Scientist: What is the starting design, and how does it sit on its target?

The target is a Vibrio phosphate ABC transporter substrate-binding protein: MHSRWLALTILFIWPICYAEDFAVITFNNELQPLRANQVKMLYRGRLNHLEGIAIKLADLPDNSPIRQQFYQALLNKTPSQMNMIWARQSFSGQSSAPYELENDSVSDVMDWLINNPNGVAYLPASLLPADVNVLYTLNN

The starting design is a helical minibinder of 68 residues: SVIAHFLAAIMYLLRRIATYDPEAAERYRREAERAVGGGDPEEAVNRVFEEVLEYLERLLERLAREAQ

Co-folded model of the target and the binder:
């Protein structure tokens, strides 16, 4: 009578670091590609004009994992940190907080950009439709 | 105006709070309304902003602990 060795198989669920590339986009074809620091300043509320044009930002919903990944990749900030930054920029009057979309869908982003010609938004690069002006690609 | 900036900041934070505690967000919204109508609205609205900010920080800390 031989006892069987129970092999304890440890399933390592590696934390999946979703290294998604992002694109910062607009329908204003007159805007030129941005440098990384310009994109960072836009999304910290430190920059609100490009080439003399007042820029409106869109943001994905507060509970969007895509939003969390975007700010983590761009600014190394958590959702809580970004909420604080935007509240303080609004409080000082330096910048208005971004328009918060209802859904994190491609269609909601595109609908907003159509209605806001000087608007800037972001999406995962894999989800970009044709015919948008890509101002910056964030390689994560 | 200064009060408009304070209110914009409060409304931004209340949208965040409403995701997790819609009753608290509504209470703070009414408090901000009362502060605007009070005798020293700039000071009163500024205090509402500080209270809302502190509440959101505590709320998120509590939710993070509960998720452990």
């Amino acid at each position: 009578m031989h006892s069987r060795w129970l092999a304890l198989t440890i399933l390592f669920i590696w934390p999946i670091c979703y290294a998604e590339d992002f694109a910062v986009i607009t329908f204003n074809n007159e805007l030129q590609p941005l440098r990384a620091n310009q994109v960072k300043m836009l999304y910290r509320g430190r920059l609100n004009h490009l080439e003399g044009i007042a820029i409106k930002l869109a943001d994905l919903p507060d509970n969007s994992p895509i939003r969390q990944q975007f700010y983590q990749a761009l600014l190394n900030k958590t959702p809580s940190q970004m909420n604080m930054i935007w509240a303080r920029q609004s409080f000082s009057g330096q910048s208005s907080a971004p328009y918060e979309l209802e859904n994190d869908s491609v269609s909601d982003v595109m609908d907003w950009l159509i209605n806001n010609p000087n608007g800037v938004a972001y999406l995962p690069a894999s989800l970009l439709p044709a015919d948008v002006n890509v101002l910056y690609t964030l390689n994560n | 105006s200064v009060i408009a900036h304070f209110l914009a900041a409060i409304m931004y934070l209340l949208r965040r709070i409403a995701t997790y505690d819609p009753e608290a967000a509504e209470r703070y919204r009414r408090e901000a309304e009362r502060a605007v109508g009070g005798g020293d609205p700039e000071e009163a609205v500024n205090r509402v902003f500080e209270e809302v900010l502190e509440y959101l920080e505590r709320l998120l800390e509590r939710l993070a602990r509960e998720a452990q």

Colleague: The predictions do not settle on how it sits, so none of its contacts can be trusted. Every structure and change in binding described here is computed, not measured. Each design is made from the running best, initially this starting sequence, and compared with it.

Scientist: What does Tyr12Asn do, in the binder's first helix?

Colleague: It is predicted to bind worse. A large aromatic ring gives way to a short amide that is less at home in a helix. Lost surface or a less stable helix could be responsible, but neither design has a dependable placement on the target.

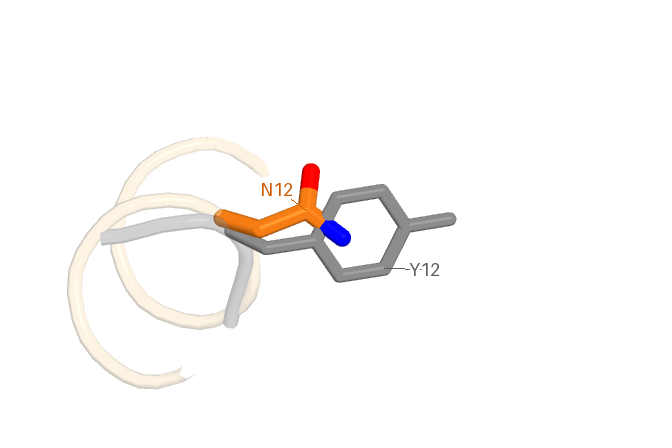
Tyr12Asn, with the old binder laid onto the new pose, shows the old side chain in gray and the new in orange, with no target residue (blue in close-ups) near enough to draw. These views use one predicted model apiece and draw its polar contacts as dashes; the text goes by what most predictions agree on, which may be fewer bonds.

Scientist: And Phe49Ala, in the binder's third helix?

Colleague: That design ranks worse. Cutting phenylalanine back to a methyl group removes much hydrophobic surface. With the binding geometry unresolved, I cannot say whether the ring is missed by the target or by the binder's own core.

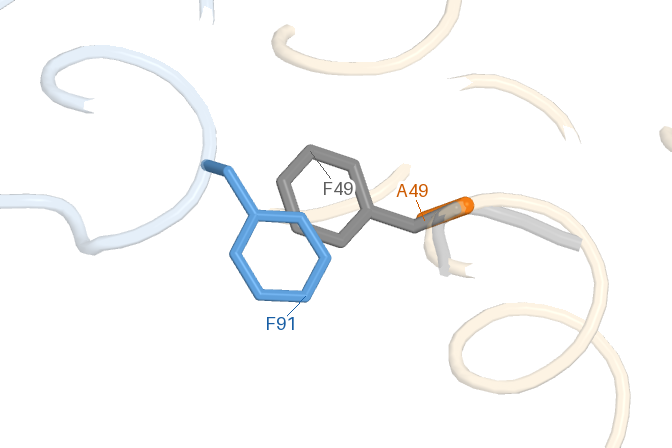
Phe49Ala is shown near target Phe91, with the old binder laid onto the new pose.

Scientist: What about Glu57Leu, further along that helix?

Colleague: It is expected to reduce affinity. An acidic side chain becomes a purely hydrophobic one, so the position may prefer a polar or charged group, though there are no reliable contacts to support that.

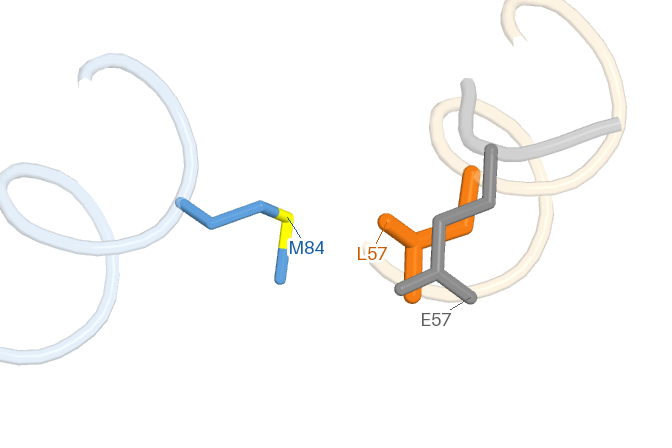
Glu57Leu appears beside target Met84.

Scientist: How does Ala9Ile fare in the first helix?

Colleague: It ranks worse than the running best. Isoleucine is bulkier than alanine and branches at the beta carbon, next to the backbone, which helices accommodate less readily. Either property might matter, as the docking is uncertain for both designs.

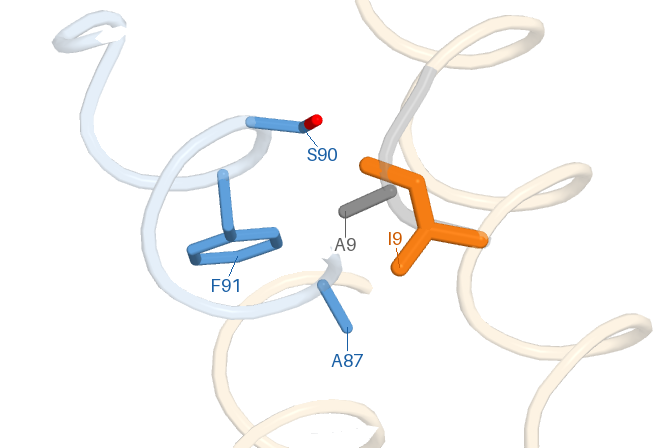
Ala9Ile is drawn with target Ala87, Ser90 and Phe91.

Scientist: What happens with Phe49Leu?

Colleague: The design is predicted to bind worse. Leucine is hydrophobic and suits a helix, but lacks the broad, flat ring. Taken with the alanine result, this suggests that size or aromatic shape matters here, although no trustworthy pose shows why.

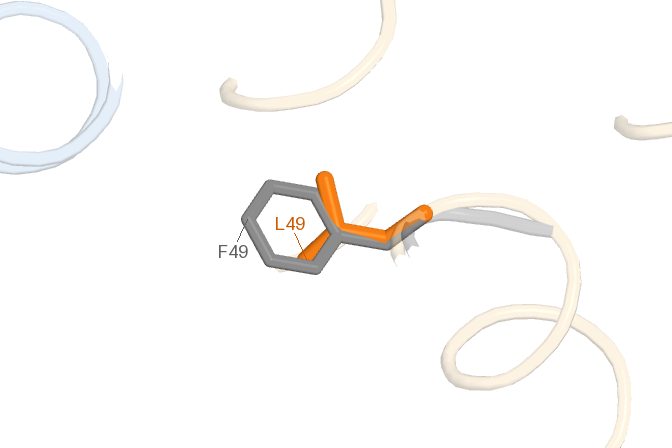
Phe49Leu is shown with the old binder laid onto the new pose and no target residue close enough to draw.

Scientist: And Ala9Val?

Colleague: Valine is expected to reduce affinity. It is smaller than isoleucine, yet still beta-branched and larger than alanine, so the same possible objections apply. The binder's placement remains unsettled.

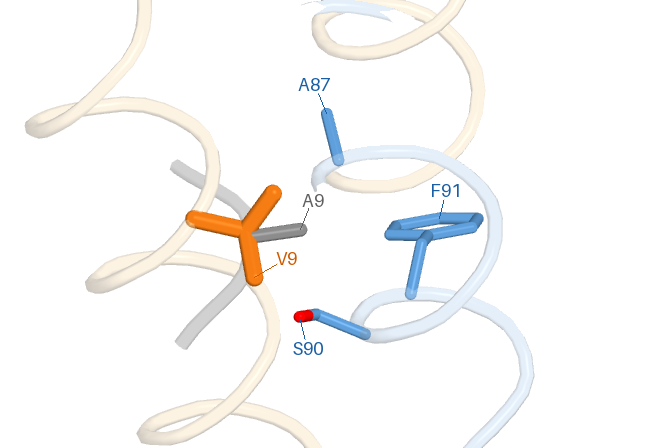
Ala9Val appears with target Ala87, Ser90 and Phe91.

Scientist: What does His5Ala do, near the start of the first helix?

Colleague: It ranks worse. Alanine favors helices, so the likelier cost is losing the imidazole ring, which can both pack and form hydrogen bonds. Neither model is firm enough to identify a partner for it.

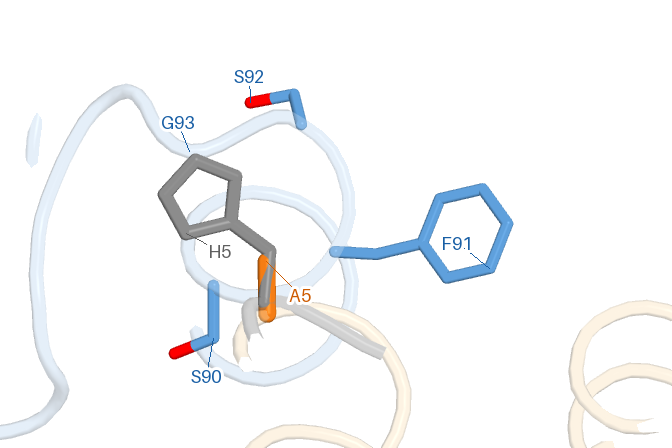
His5Ala is drawn with target Ser90, Phe91, Ser92 and Gly93.

Scientist: How about Ala9Thr?

Colleague: That is predicted to bind worse. Threonine has roughly valine's shape but carries a hydroxyl. Since polar and nonpolar replacements both lose, I infer that bulk or branching is the trouble, without a dependable pose to confirm it.

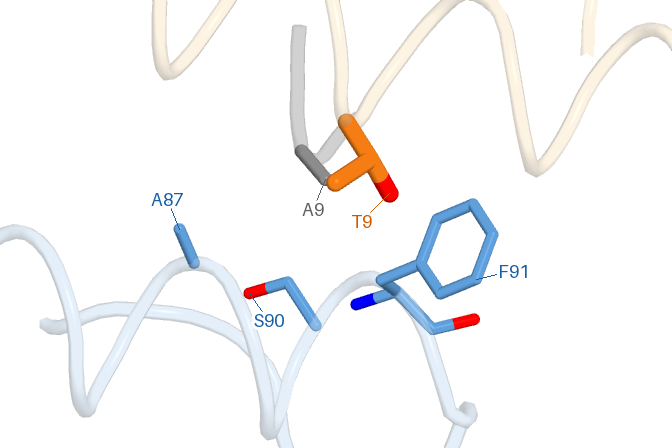
Ala9Thr is shown alongside target Ala87, Ser90 and Phe91.

Scientist: What comes of Glu57Asp?

Colleague: It ranks about the same, and the glutamate stays. Aspartate keeps the negative charge on a shorter side chain. Set beside leucine, it suggests that charge or polarity counts for more than reach here, though the contacts remain unknown.

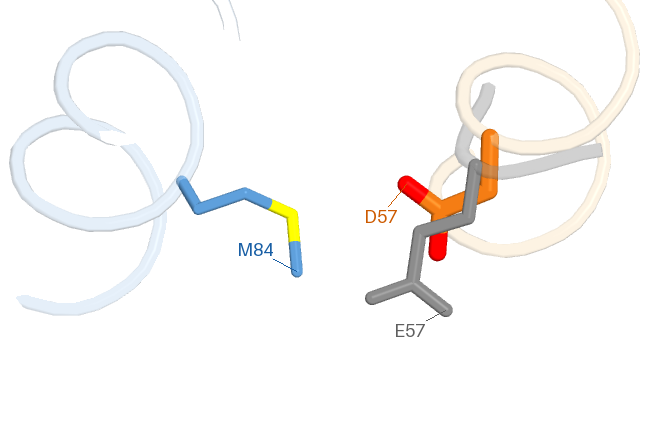
Glu57Asp appears next to target Met84.

Scientist: And Phe49Pro?

Colleague: Proline is expected to reduce affinity, leaving the starting design as the running best. Like alanine and leucine, it removes the aromatic ring. It also lacks the backbone amide hydrogen that a helix uses, so it may distort the third helix. Again, no binding arrangement is clear.

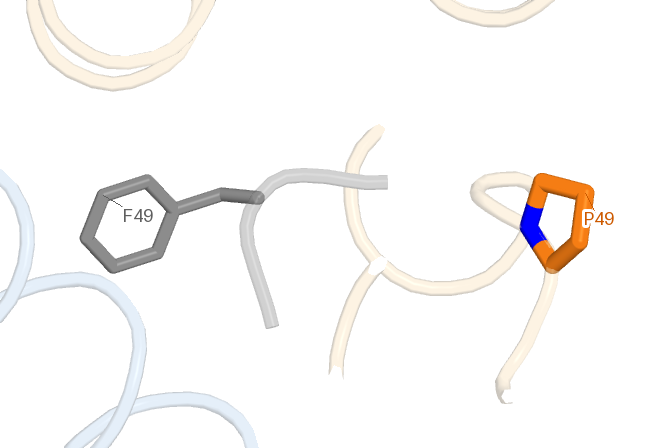
Phe49Pro is shown with the old binder laid onto the new pose and no target residue within drawing distance.

Scientist: What does Leu60Met do, toward the end of the third helix?

Colleague: It is predicted to bind better and becomes the running best. The leucine design has no reliable placement, whereas this one has a defined pose, with binder Met60 resting against Ser80 in a target helix. Methionine's flexible, unbranched chain may fit that surface more easily, though this contact alone hardly explains why the whole binder settles.

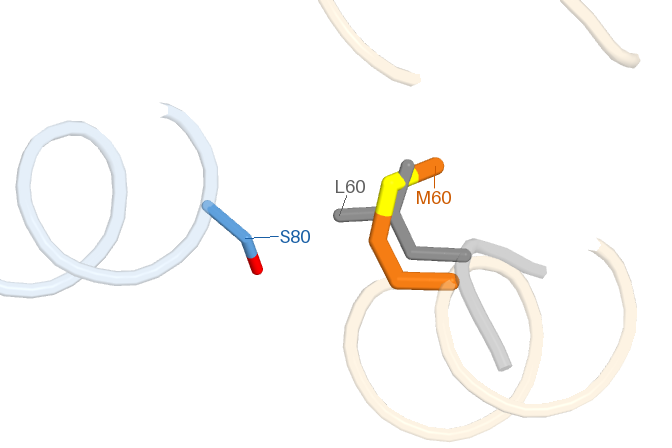
Leu60Met is drawn beside target Ser80.

Scientist: With Met60 carried forward, what about Thr19Arg in the first helix?

Colleague: That ranks better and is kept. Threonine has no lasting contact with the target, while arginine just grazes the target's loop residues Asp62, Asn63 and Glu100. Nearby, binder Arg16 loses its salt bridge to target Asp62 and gains a hydrogen bond to target Asn83, while binder Tyr12 loses its own bond to Asn83. A positive charge near acidic loops may help, as may arginine's greater liking for helices, but such faint contacts leave the cause open.

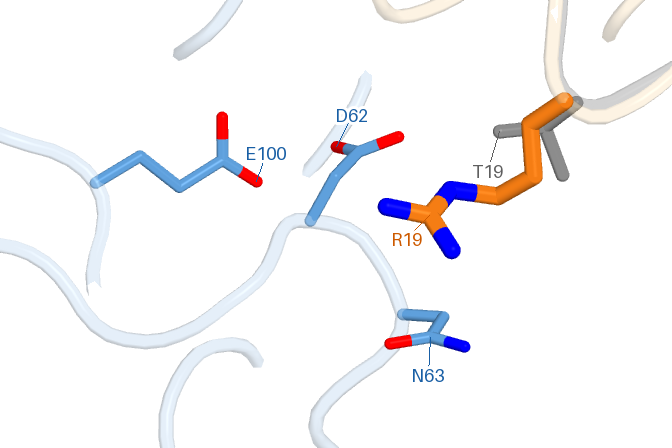
Thr19Arg appears with target Asp62, Asn63 and Glu100.

Scientist: On top of Thr19Arg/Leu60Met, what does Leu56Tyr do in the third helix?

Colleague: It is predicted to bind far better and becomes the running best. Leucine makes no consistent target contact. Tyrosine lies against target Ser80, Asn83 and Met84, and forms a hydrogen bond with Asn83. A ring tipped with a hydroxyl plausibly suits this partly polar, partly hydrophobic surface. Binder Tyr12 also regains its hydrogen bond to Asn83, while the salt bridge from binder Glu50 to target Arg88 disappears.

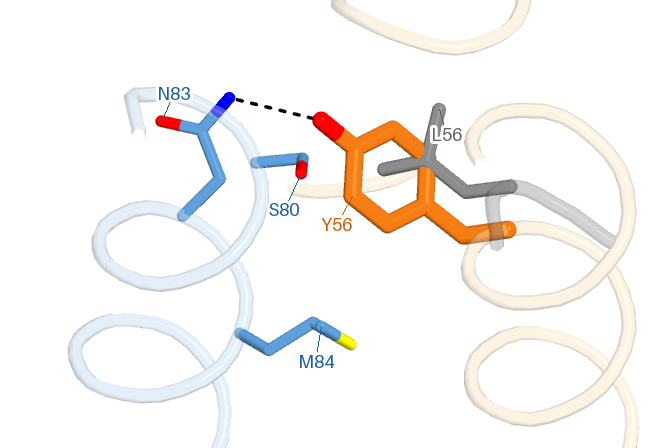
Leu56Tyr is shown with target Ser80, Asn83 and Met84.

Scientist: The running best now carries Thr19Arg/Leu56Tyr/Leu60Met. What happens with Asn46Ser, earlier in the third helix?

Colleague: Predicted binding is essentially unchanged, so Asn46 stays. Both asparagine and serine lean against Phe91 in the target's helix. That contact apparently does not need the amide, and a smaller polar group serves about as well.

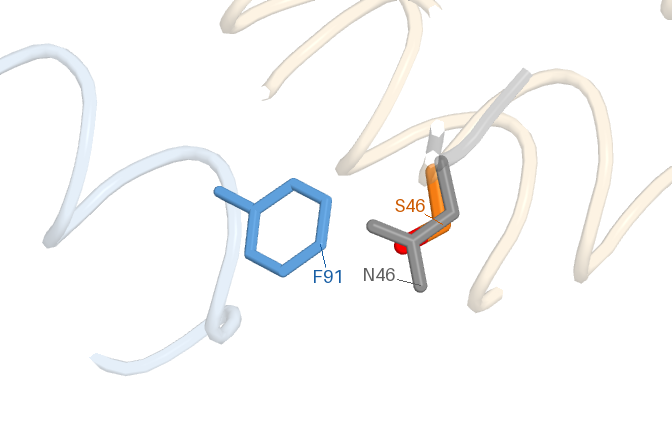
Asn46Ser appears beside target Phe91.

Scientist: How does Tyr12Gln fare?

Colleague: It ranks far worse. The binder's tyrosine covers target Asn83, Trp86, Ala87 and Ala97 and hydrogen-bonds to Asn83. Glutamine exchanges all that for a hydrogen bond to target Glu100. Salt bridges return from binder Arg16 to target Asp62 and from binder Glu50 to target Arg88, without making up the difference. Asparagine also loses at this position, which suggests that an amide cannot stand in for the ring's broad packing.

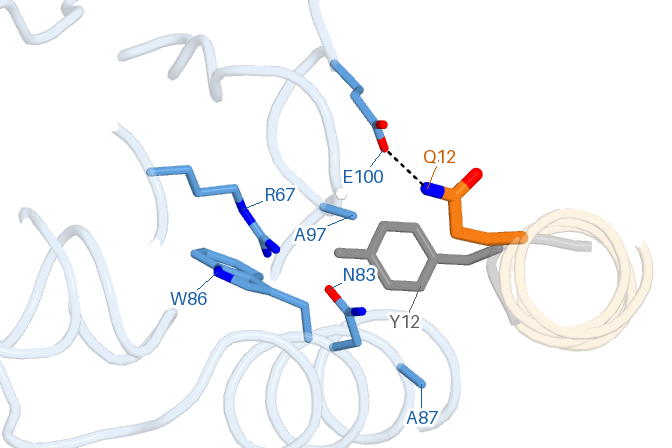
Tyr12Gln is drawn among target Arg67, Asn83, Trp86, Ala87, Ala97 and Glu100.

Scientist: And Tyr56Arg?

Colleague: That mutation is expected to reduce affinity sharply. With tyrosine, the binder sits against target Ser80, Asn83 and Met84, whereas with arginine it can no longer be placed reliably. Arginine offers length and hydrogen bonding, and leucine offers hydrophobicity, yet both rank far below tyrosine. The site seems to favor an uncharged ring with a polar tip.

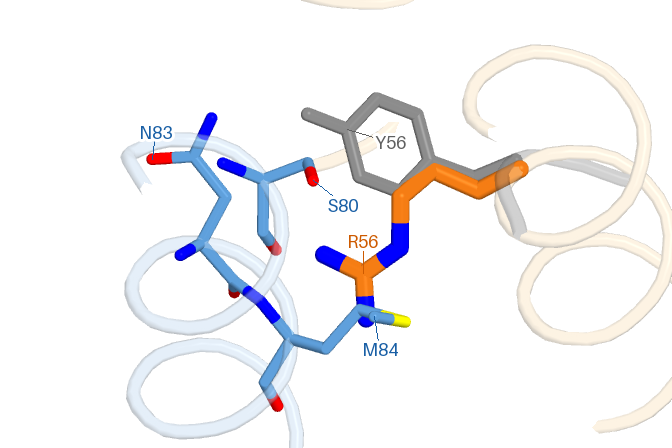
Tyr56Arg is shown with target Ser80, Asn83 and Met84, the variant laid onto the earlier design's pose.

Scientist: What does Ala9Ile do in the present running best?

Colleague: Here it is predicted to bind far worse. Alanine nestles against target Ser90 and Phe91, and isoleucine reaches target Ala87 as well. However, binder Tyr12 comes off target Trp86, and binder His5 leaves target Gly93 while gaining a hydrogen bond to the backbone of Ser90. Binder Arg16 and Glu50 form salt bridges with target Asp62 and Arg88, respectively. The larger, branched side chain probably shifts the first helix out of its preferred fit, which would agree with the valine and threonine results.

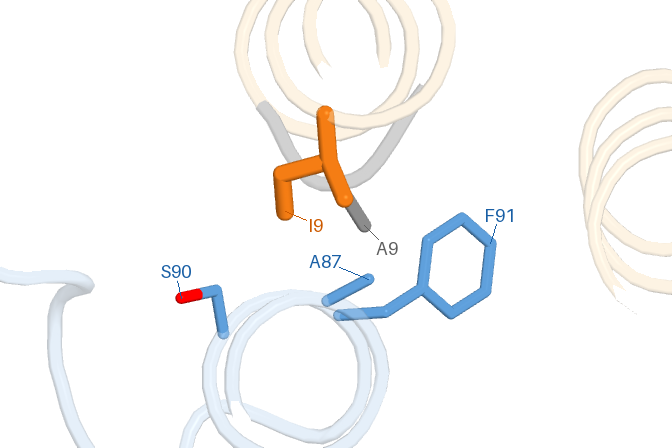
Ala9Ile appears alongside target Ala87, Ser90 and Phe91.

Scientist: What about His5Arg?

Colleague: It ranks level with the running best, so histidine is retained. Histidine touches Gly93 in a target loop. Arginine lies along target Ser90, Ser92 and Gly93 and hydrogen-bonds to the backbone of Phe91. The cost of ordering a flexible chain may offset those added contacts. Given the earlier alanine result, the position seems to prefer a sizeable polar side chain.

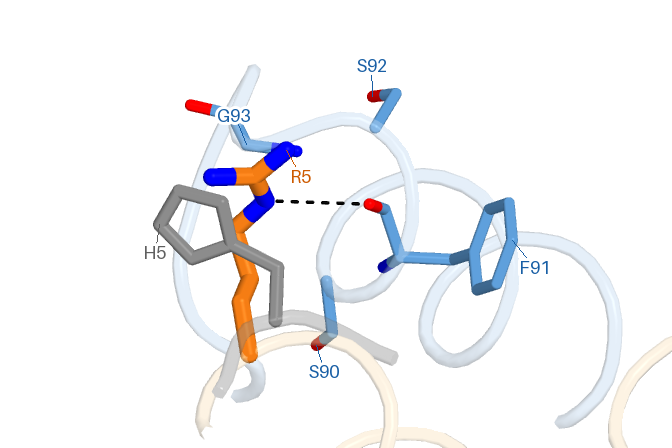
His5Arg is drawn with target Ser90, Phe91, Ser92 and Gly93.

Scientist: What does Arg16Gly do in the first helix?

Colleague: The design ranks far worse. Arginine presses against target Asp62 and Asn83, hydrogen-bonds to Asn83 and forms a salt bridge with target Glu100. Glycine keeps none of these and may also loosen the helix. Binder Arg15 picks up a salt bridge to Glu100, but pairing that charge alone appears insufficient.

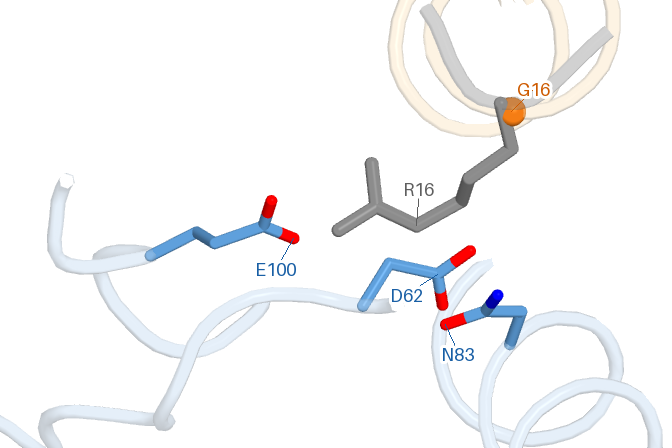
Arg16Gly is shown with target Asp62, Asn83 and Glu100.

Scientist: Which design is best overall?

Colleague: Thr19Arg/Leu56Tyr/Leu60Met, which is predicted to bind far better than the start and has a confidently modelled interface.

Its sequence is: SVIAHFLAAIMYLLRRIARYDPEAAERYRREAERAVGGGDPEEAVNRVFEEVLEYYERLMERLAREAQ

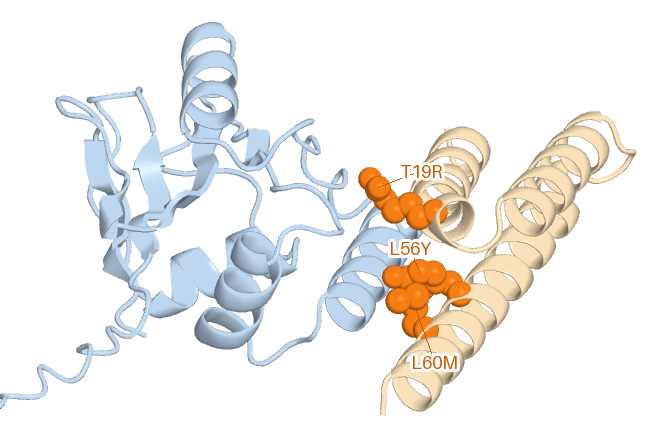
The whole final complex has the target in pale blue and the binder in pale orange, with side chains that differ from the start as orange spheres.

Scientist: So what does this target want from a binder?

Colleague: The predictions favor laying the binder's first and third helices along the target's helical stretch from Ser80 to Phe91. Binder Tyr12, Arg16 and Tyr56 carry the interface, all hydrogen-bonding to target Asn83. The tyrosines add broad aromatic packing, and the arginine pairs with target Glu100. At the edge, methionine is favored at binder position 60, against target Ser80, and arginine at 19, near the acidic loops.

Around target Phe91, the predictions favor a small alanine at binder position 9 and phenylalanine at 49, which also meets target Ala87 and Arg88 in the final model. There is more freedom at binder position 5 (histidine or arginine), 46 (asparagine or serine) and, judging from the starting design, 57 (either acidic residue). Binder Phe6, Leu13 and Leu53 add hydrophobic contacts, though no mutation tests them.

The predictions argue against larger, beta-branched residues at 9, losing the rings at 12, 49 or 56, stripping the side chain at 5 or 16, and leucine at 57. They also favor preserving the central packing over collecting salt bridges, since those to target Asp62 and Arg88 vanish in designs that rank better and return in some that rank far worse.